# Mutational analysis of a minibinder against a bacterial protein

The target is a bacterial putative restriction endonuclease domain-containing protein.

Target sequence: MATAAKTRSVKFTYEDYLLFPEDGRRHEIMEGEHFVTPSPSTKHQRISLRLSTSLETFLRHNGLGQLFAAPFDVVLSDLDVVQPDILFVSAARSFIVTKKNVQGPPDLVVEIVSETTRKTDEIVKRKIYERHGVPEYWIVDPELETVKVYRMTDQGCVRAAELSRESGDALSTPLLPGLTVPLADIFE

Starting binder sequence: MSEIERRASEYVGPEDAREYVPLMYRVFEVHQKRRRRRGLPAELTEEDIEVAVAFIVAIIEVAQQ

In silico complex, binder last:
């Protein structure tokens, strides 16, 4: 109780983040609080690799932008430093990509959730990305084999789609015109 | 410097305080530089100690998983 209150009253900044050890774990700061991302499952790793491959293969033959995968820092603010599973930065906004990190909101963020993080992280992370103006956010659920697509509008972030492998759905986005990724291809 | 170590031992115990003193100094330096850039006094405060302690507690907890 007293210990928890003391640790919760302290806010870490990006400069504090840079002092975290290189211990093979993904450290994040959200609203000044320290988080360590759980080790990914085999299924998480396979989905991440398959989705990244589909997106990168599409992007290789056009000049739409750059794709990155974790571990890679996205500095949204002094109190919000995250490492999304996959992120895309459009060519028009390439100036936010520095030699070391991304300084500002990517155009697309993808999070592949785990059983332990599904509800809380979906709510918390979605709000952080909305607050910082991330235009499009995908929540990939390995267990349900679904993808929820959130897209920023003039009236806030809305769920633009909820796709499932069971329904034979495919991912697409106005950010990447012509892209089609059947969900069966990423959940295999 | 024993003052940082002594104050830290009030929160984490003397062995942990001694082991993590170098990291606590680095956290402290980061906050002092930030304060100087903002035109604030750079003197050591209780808040600076609390941040450094919270930082090493976080690191110890990760190492003990």
């Amino acid at each position: 109780m007293a210990t928890a209150a003391k640790t919760r009253s302290v806010k870490f900044t990006y400069e504090d983040y840079l002092l975290f050890p290189e211990d093979g774990r993904r450290h994040e700061i959200m609203e000044g609080e320290h988080f360590v991302t759980p080790s990914p499952s085999t299924k998480h790793q396979r989905i991440s690799l398959r989705l990244s491959t589909s997106l990168e293969t599409f992007l290789r033959h056009n000049g739409l932008g750059q794709l990155f995968a974790a571990p890679f820092d996205v500095v949204l603010s002094d109190l919000d430093v995250v490492q999304p599973d996959i992120l895309f930065v459009s060519a028009a906004r390439s100036f936010i990509v520095t030699k070391k990190n991304v300084q500002g909101p990517p155009d697309l963020v993808v999070e592949i959730v785990s059983e332990t993080t599904r509800k809380t992280d979906e709510i918390v992370k979605r709000k952080i990305y909305e607050r910082h103006g991330v235009p499009e956010y995908w929540i990939v659920d390995p267990e349900l084999e679904t993808v929820k697509v959130y897209r920023m509008t003039d009236q806030g972030c809305v769920r633009a789609a909820e796709l499932s492998r069971e329904s034979g759905d495919a991912l697409s986005t106005p950010l990447l015109p012509g892209l089609t990724v059947p969900l069966a291809d990423i959940f295999e | 410097m024993s003052e940082i170590e002594r104050r830290a031992s009030e929160y984490v115990g003397p062995e942990d305080a001694r082991e993590y003193v170098p990291l606590m100094y680095r956290v402290f330096e980061v906050h002092q530089k930030r304060r100087r850039r903002r035109g604030l006094p750079a003197e050591l405060t209780e808040e600076d100690i609390e941040v450094a302690v919270a930082f090493i507690v976080a690191i110890i907890e990760v190492a003990q998983q």

All structures and binding outcomes here are computed predictions, untested by experiment.

Step 1. The starting design, the first incumbent, receives R26→K at an arginine that lies against target L19. Predicted affinity is essentially unchanged, and the mutation is not kept. Lysine still meets L19, suggesting that either long aliphatic stem can cover this leucine. Elsewhere, binder R34 gains a salt bridge to target E15, and binder H31 loses its packing against target D16.

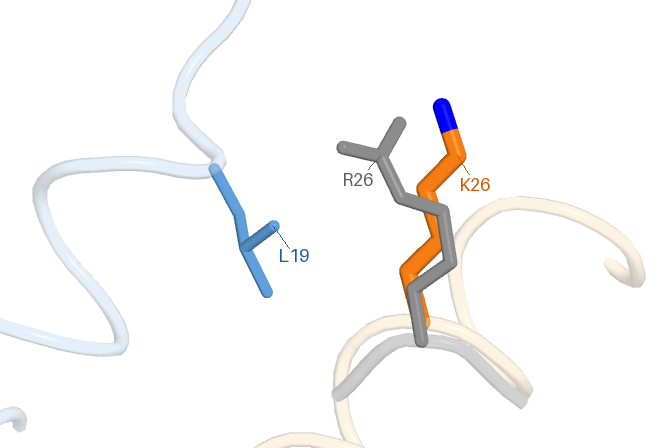
R26→K beside target L19, with the old side chain in gray, the new one in orange and target residues in blue. In every panel, a dashed line is a polar contact in that particular model; the text follows the consensus of the predictions, so the two can differ.

Step 2. A54→I enlarges a helix 3 alanine that rests on target V10 and F12. Predicted affinity decreases, so alanine stays. Isoleucine keeps both contacts and adds target T7, but packing is lost between binder V51 and target F12 and between binder R34 and target T13. The branched side chain may prevent the surrounding surfaces from settling together.

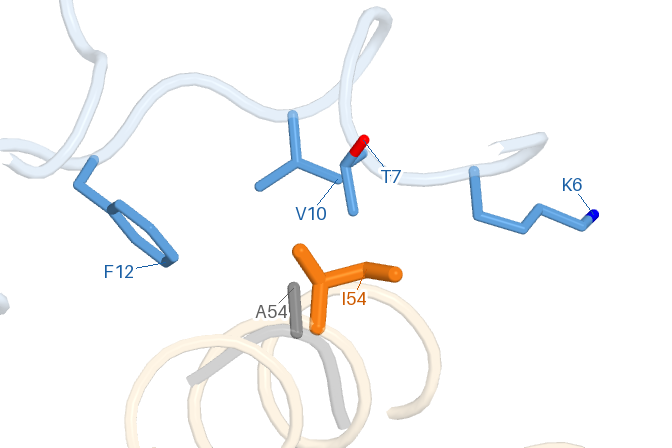
A54→I with target K6, T7, V10 and F12.

Step 3. P14→F replaces a helix 2 proline that has no stable contact with the target. There is no appreciable change in predicted affinity, and the incumbent stands. Phenylalanine also finds no partner, probably because it is too distant, while binder H31 loses its packing against target D16.

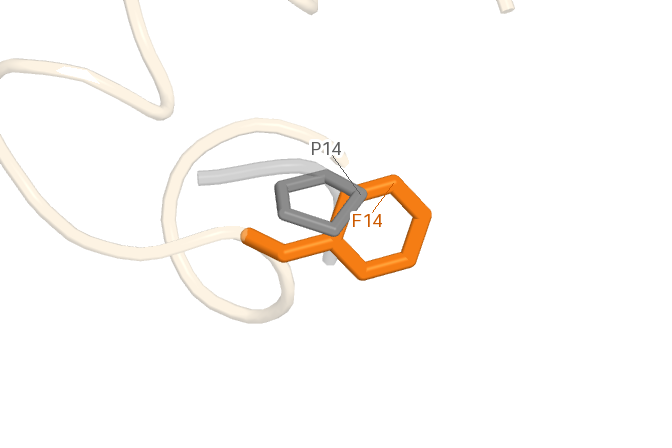
P14→F, with no target residue near enough to draw.

Step 4. I59→V shortens a helix 3 side chain that contacts target F20 and P21. Predicted affinity increases, and the variant becomes the incumbent. Valine retains both partners, although binder H31 again loses its packing against target D16. The smaller branched residue may fit more comfortably against the two rings.

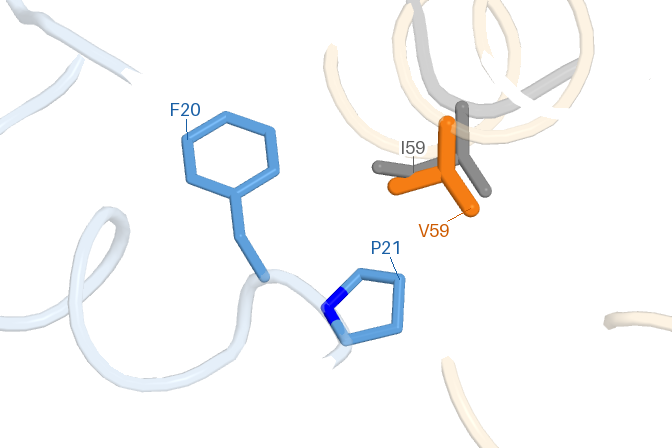
I59→V with target F20 and P21.

Step 5. R34→M removes a helix 2 arginine that hydrogen-bonds to target T13. The result is a large decrease in predicted affinity, and the mutation is dropped. The variant cannot be placed reliably on the target, so its contacts are unknown. A nonpolar side chain is plausibly a poor match for the polar, acidic patch around target T13, E15 and D78.

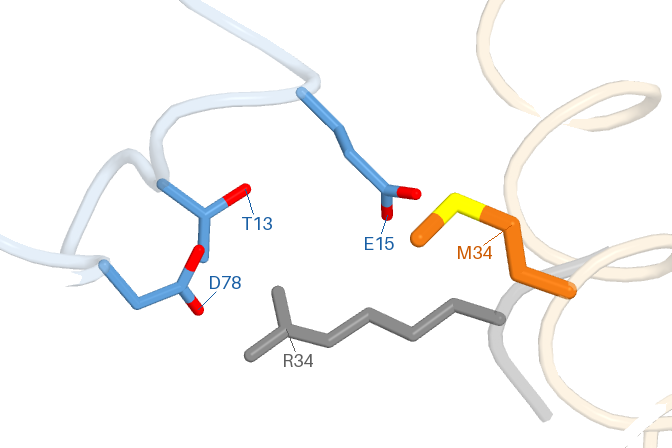
R34→M, superimposed on the incumbent's pose, with target T13, E15 and D78.

Step 6. R26→E + V59→I alters the arginine on target L19 and the valine on target F20 and P21. Predicted affinity decreases, and neither mutation is retained. Glutamate only grazes L19, whereas isoleucine keeps both of valine's partners. Reversing step 4 probably accounts for some of the loss. Poorer coverage of the leucine may add to it, but the glutamate's effect is not isolated.

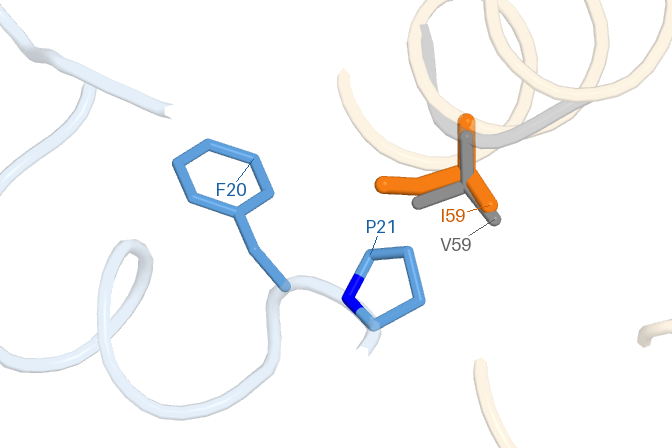
V59→I, one of the paired mutations, with target F20 and P21.

Step 7. A63→R changes an alanine near the end of helix 3 that makes no persistent target contact. With an increase in predicted affinity, this variant takes over as the incumbent. The arginine has no persistent partner either, although binder A54 now reaches target T7. Any benefit appears to be indirect.

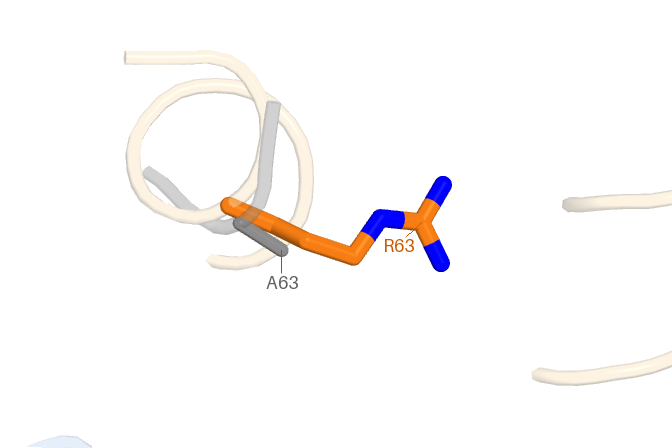
A63→R, with no target residue within drawing range.

Step 8. R34→N replaces the arginine that now both hydrogen-bonds to target T13 and forms a salt bridge with target E15. Predicted affinity holds about level, and the incumbent keeps arginine. Asparagine makes neither interaction and merely brushes E15, so those bonds seem dispensable here. Taken with step 5, this suggests that polarity matters more than positive charge at this position.

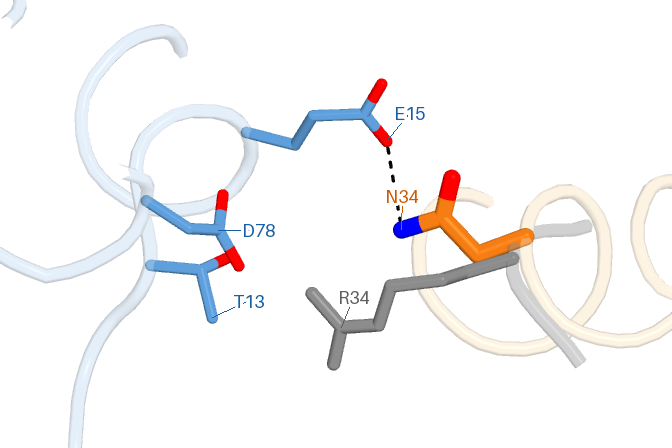
R34→N with target T13, E15 and D78.

Step 9. D16→L + R26→K changes two helix 2 residues: binder D16, which has no lasting target contact, and the arginine against target L19. Predicted affinity increases, and both mutations pass into the incumbent. Leucine stays off the interface, and lysine maintains the L19 contact, so the contacts do not explain the gain. The lysine alone is neutral in step 1, but that background differs and the leucine is not tested separately.

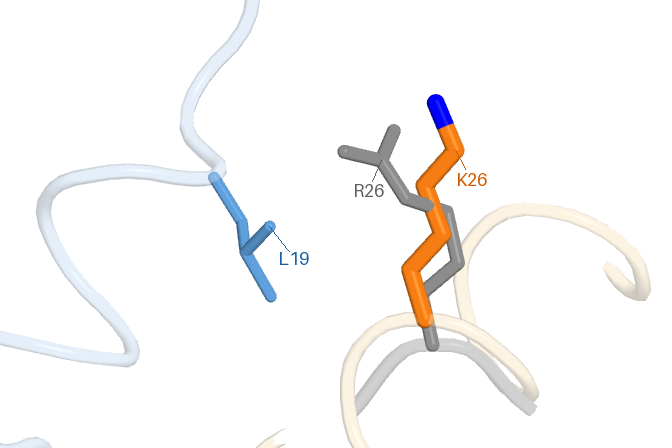
R26→K, one of the paired mutations, with target L19.

Step 10. V59→I, now on its own, restores the starting residue where valine touches target F20 and P21. A decrease in predicted affinity follows, and valine remains. Isoleucine reaches the same two residues. The agreement with steps 4 and 6 suggests that the site has little room for the extra carbon.

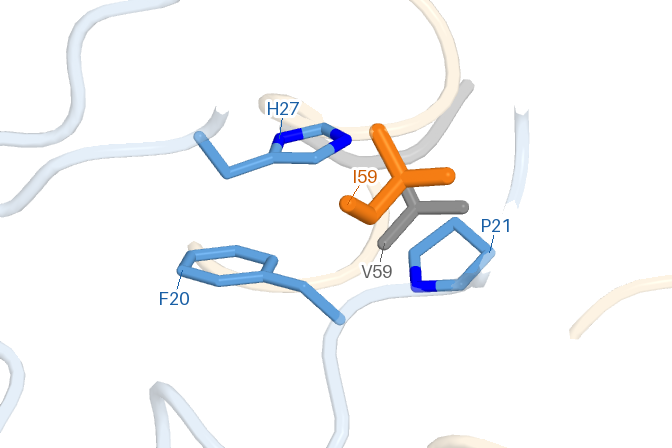
V59→I with target F20, P21 and H27.

Step 11. R37→E reverses the charge of a helix 2 residue that forms a salt bridge with target E15. Predicted affinity decreases, leaving the incumbent in place. Glutamate has no stable target contact. The likely cost is the lost ion pair, perhaps compounded by repulsion between the two carboxylates.

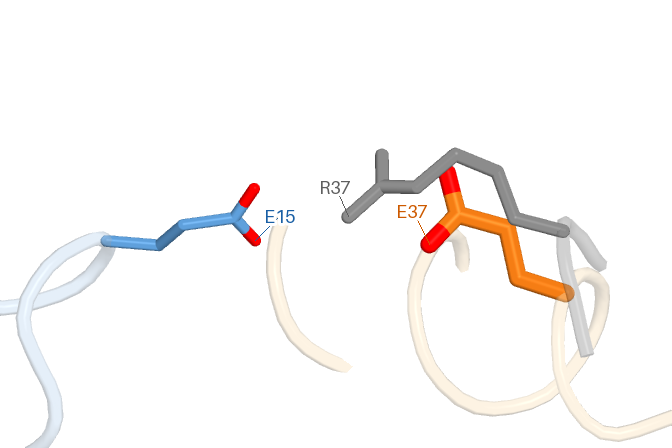
R37→E with target E15.

Step 12. V57→T introduces a hydroxyl at a helix 3 valine that touches target A2. Predicted affinity stays much the same, and the mutation is not carried forward. Threonine makes no consistent contact, implying that this touch on the target's N-terminal end contributes little.

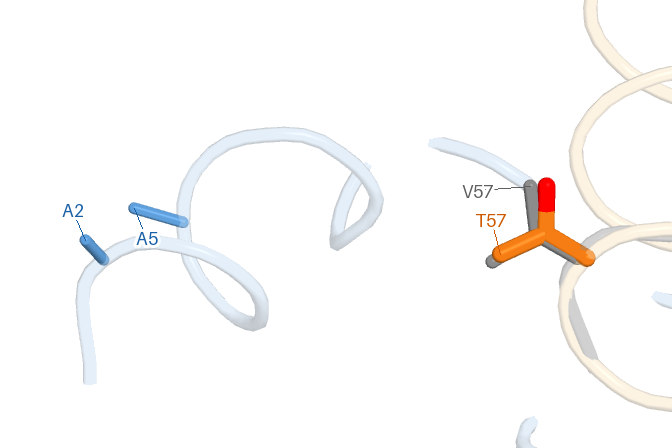
V57→T with target A2 and A5.

Step 13. K26→S shortens the side chain lying over target L19. Predicted affinity decreases sharply, and lysine is retained. Serine scarcely reaches the leucine, and binder A58 loses contact with target H34. Like glutamate in step 6, serine probably lacks the hydrocarbon length that lets lysine or arginine shield L19.

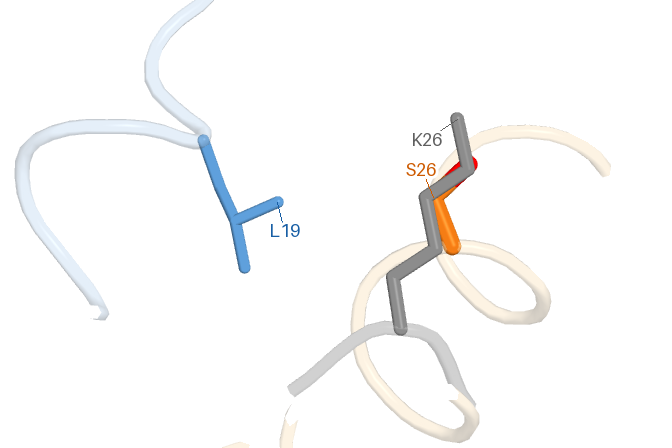
K26→S with target L19.

Step 14. F55→K replaces the helix 3 aromatic ring seated among target F12, D16, L19 and F20. The decrease in predicted affinity is large, and the incumbent stands. In a shifted pose, lysine contacts target V10, F12 and D16, forming a salt bridge with the last and a hydrogen bond to the backbone of target K11. Binder L23 replaces binder V27 against target L19, binder H31 loses its hydrogen bond to target D16, and binder V51 leaves target V10. The new polar bonds apparently cannot compensate for the lost hydrophobic packing.

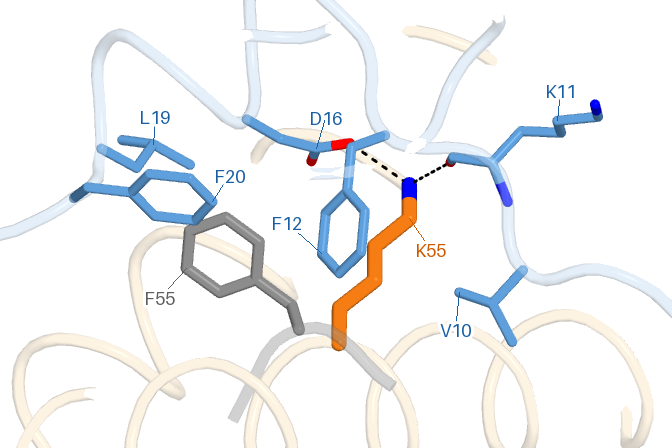
F55→K with target V10, K11, F12, D16, L19 and F20.

Step 15. V30→R puts a long, charged residue in place of a helix 2 valine nestled against target E15 and L19. Predicted affinity decreases steeply, so valine stays. Arginine keeps the L19 contact but loses E15, forming no salt bridge despite the opposite charges. The site probably needs a compact side chain.

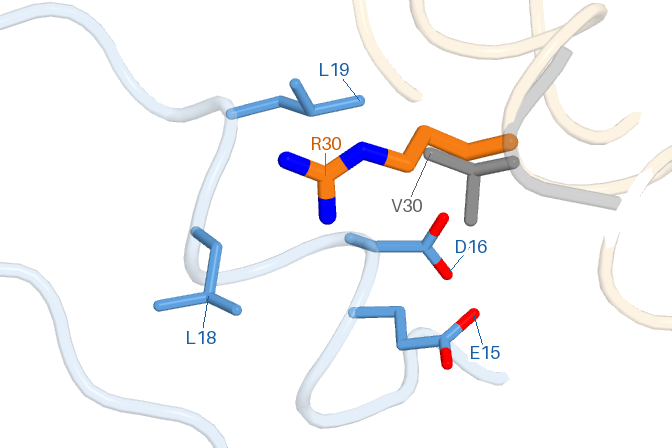
V30→R with target E15, D16, L18 and L19.

Step 16. F55→V substitutes a smaller hydrophobic residue for the ring that contacts target F12, D16, L19 and F20. Predicted affinity decreases greatly, and the mutation is discarded. No dependable binding arrangement emerges. Together with step 14, this suggests that nonpolar character alone is insufficient and that the ring's size and shape matter.

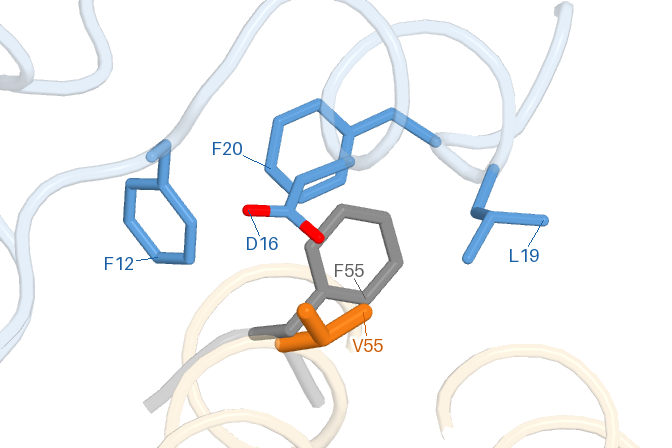
F55→V with target F12, D16, L19 and F20.

Step 17. M24→G removes a helix 2 side chain with no sustained target contact. Predicted affinity increases, making this variant the incumbent. Glycine likewise stays clear of the target, and the contact between binder A58 and target H34 disappears. The contacts offer no explanation for the gain, and glycine ordinarily destabilizes a helix.

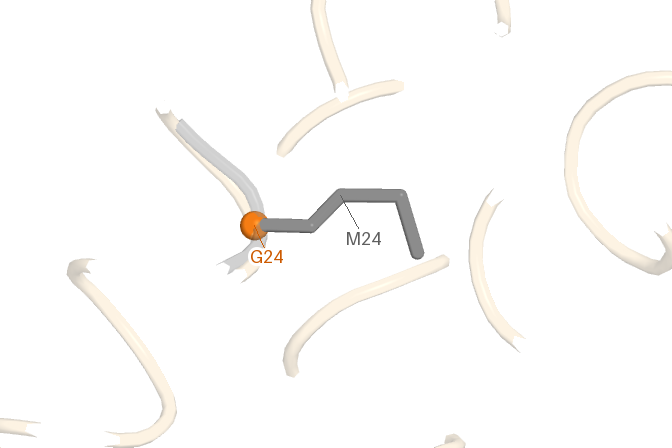
M24→G, with no target residue close enough to show.

The best design overall is the incumbent after step 17, carrying D16→L + M24→G + R26→K + I59→V + A63→R. Its predicted affinity is far higher than that of the starting design, and its interface is modelled with confidence.

Final binder sequence: MSEIERRASEYVGPELAREYVPLGYKVFEVHQKRRRRRGLPAELTEEDIEVAVAFIVAVIEVRQQ

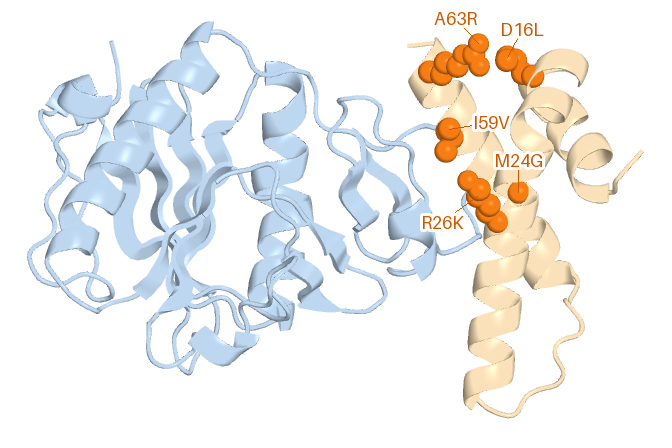
The final complex, with the target in pale blue, the binder in pale orange and side chains that differ from the start as orange spheres.

Against this target, the predictions favor a hydrophobic core centered on binder F55, whose ring contacts target F12, D16, L19 and F20. Around it they favor compact binder residues: alanine at 54 against target V10 and F12, valine at 59 against target F20 and P21, and valine at 30 against target E15 and L19. Binder position 26 needs a long stem, from lysine or arginine, to cover target L19. At the polar edge, binder R37 pairs with target E15, while binder position 34 accepts arginine or asparagine.

Several untested binder residues complete the modelled interface: Y11 on target T7, V27 on target L19, H31 hydrogen-bonded to target D16, V51 on target V10 and F12, and V62 on target R25, H27 and V36. Binder L16, G24 and R63 accompany predicted gains without stable target contacts, so they supply no clear rule for the interface.

The predictions most strongly disfavor lysine or valine at binder position 55, arginine at 30, serine at 26 and methionine at 34. They also weigh against isoleucine at 54 or 59 and an acidic residue at 37.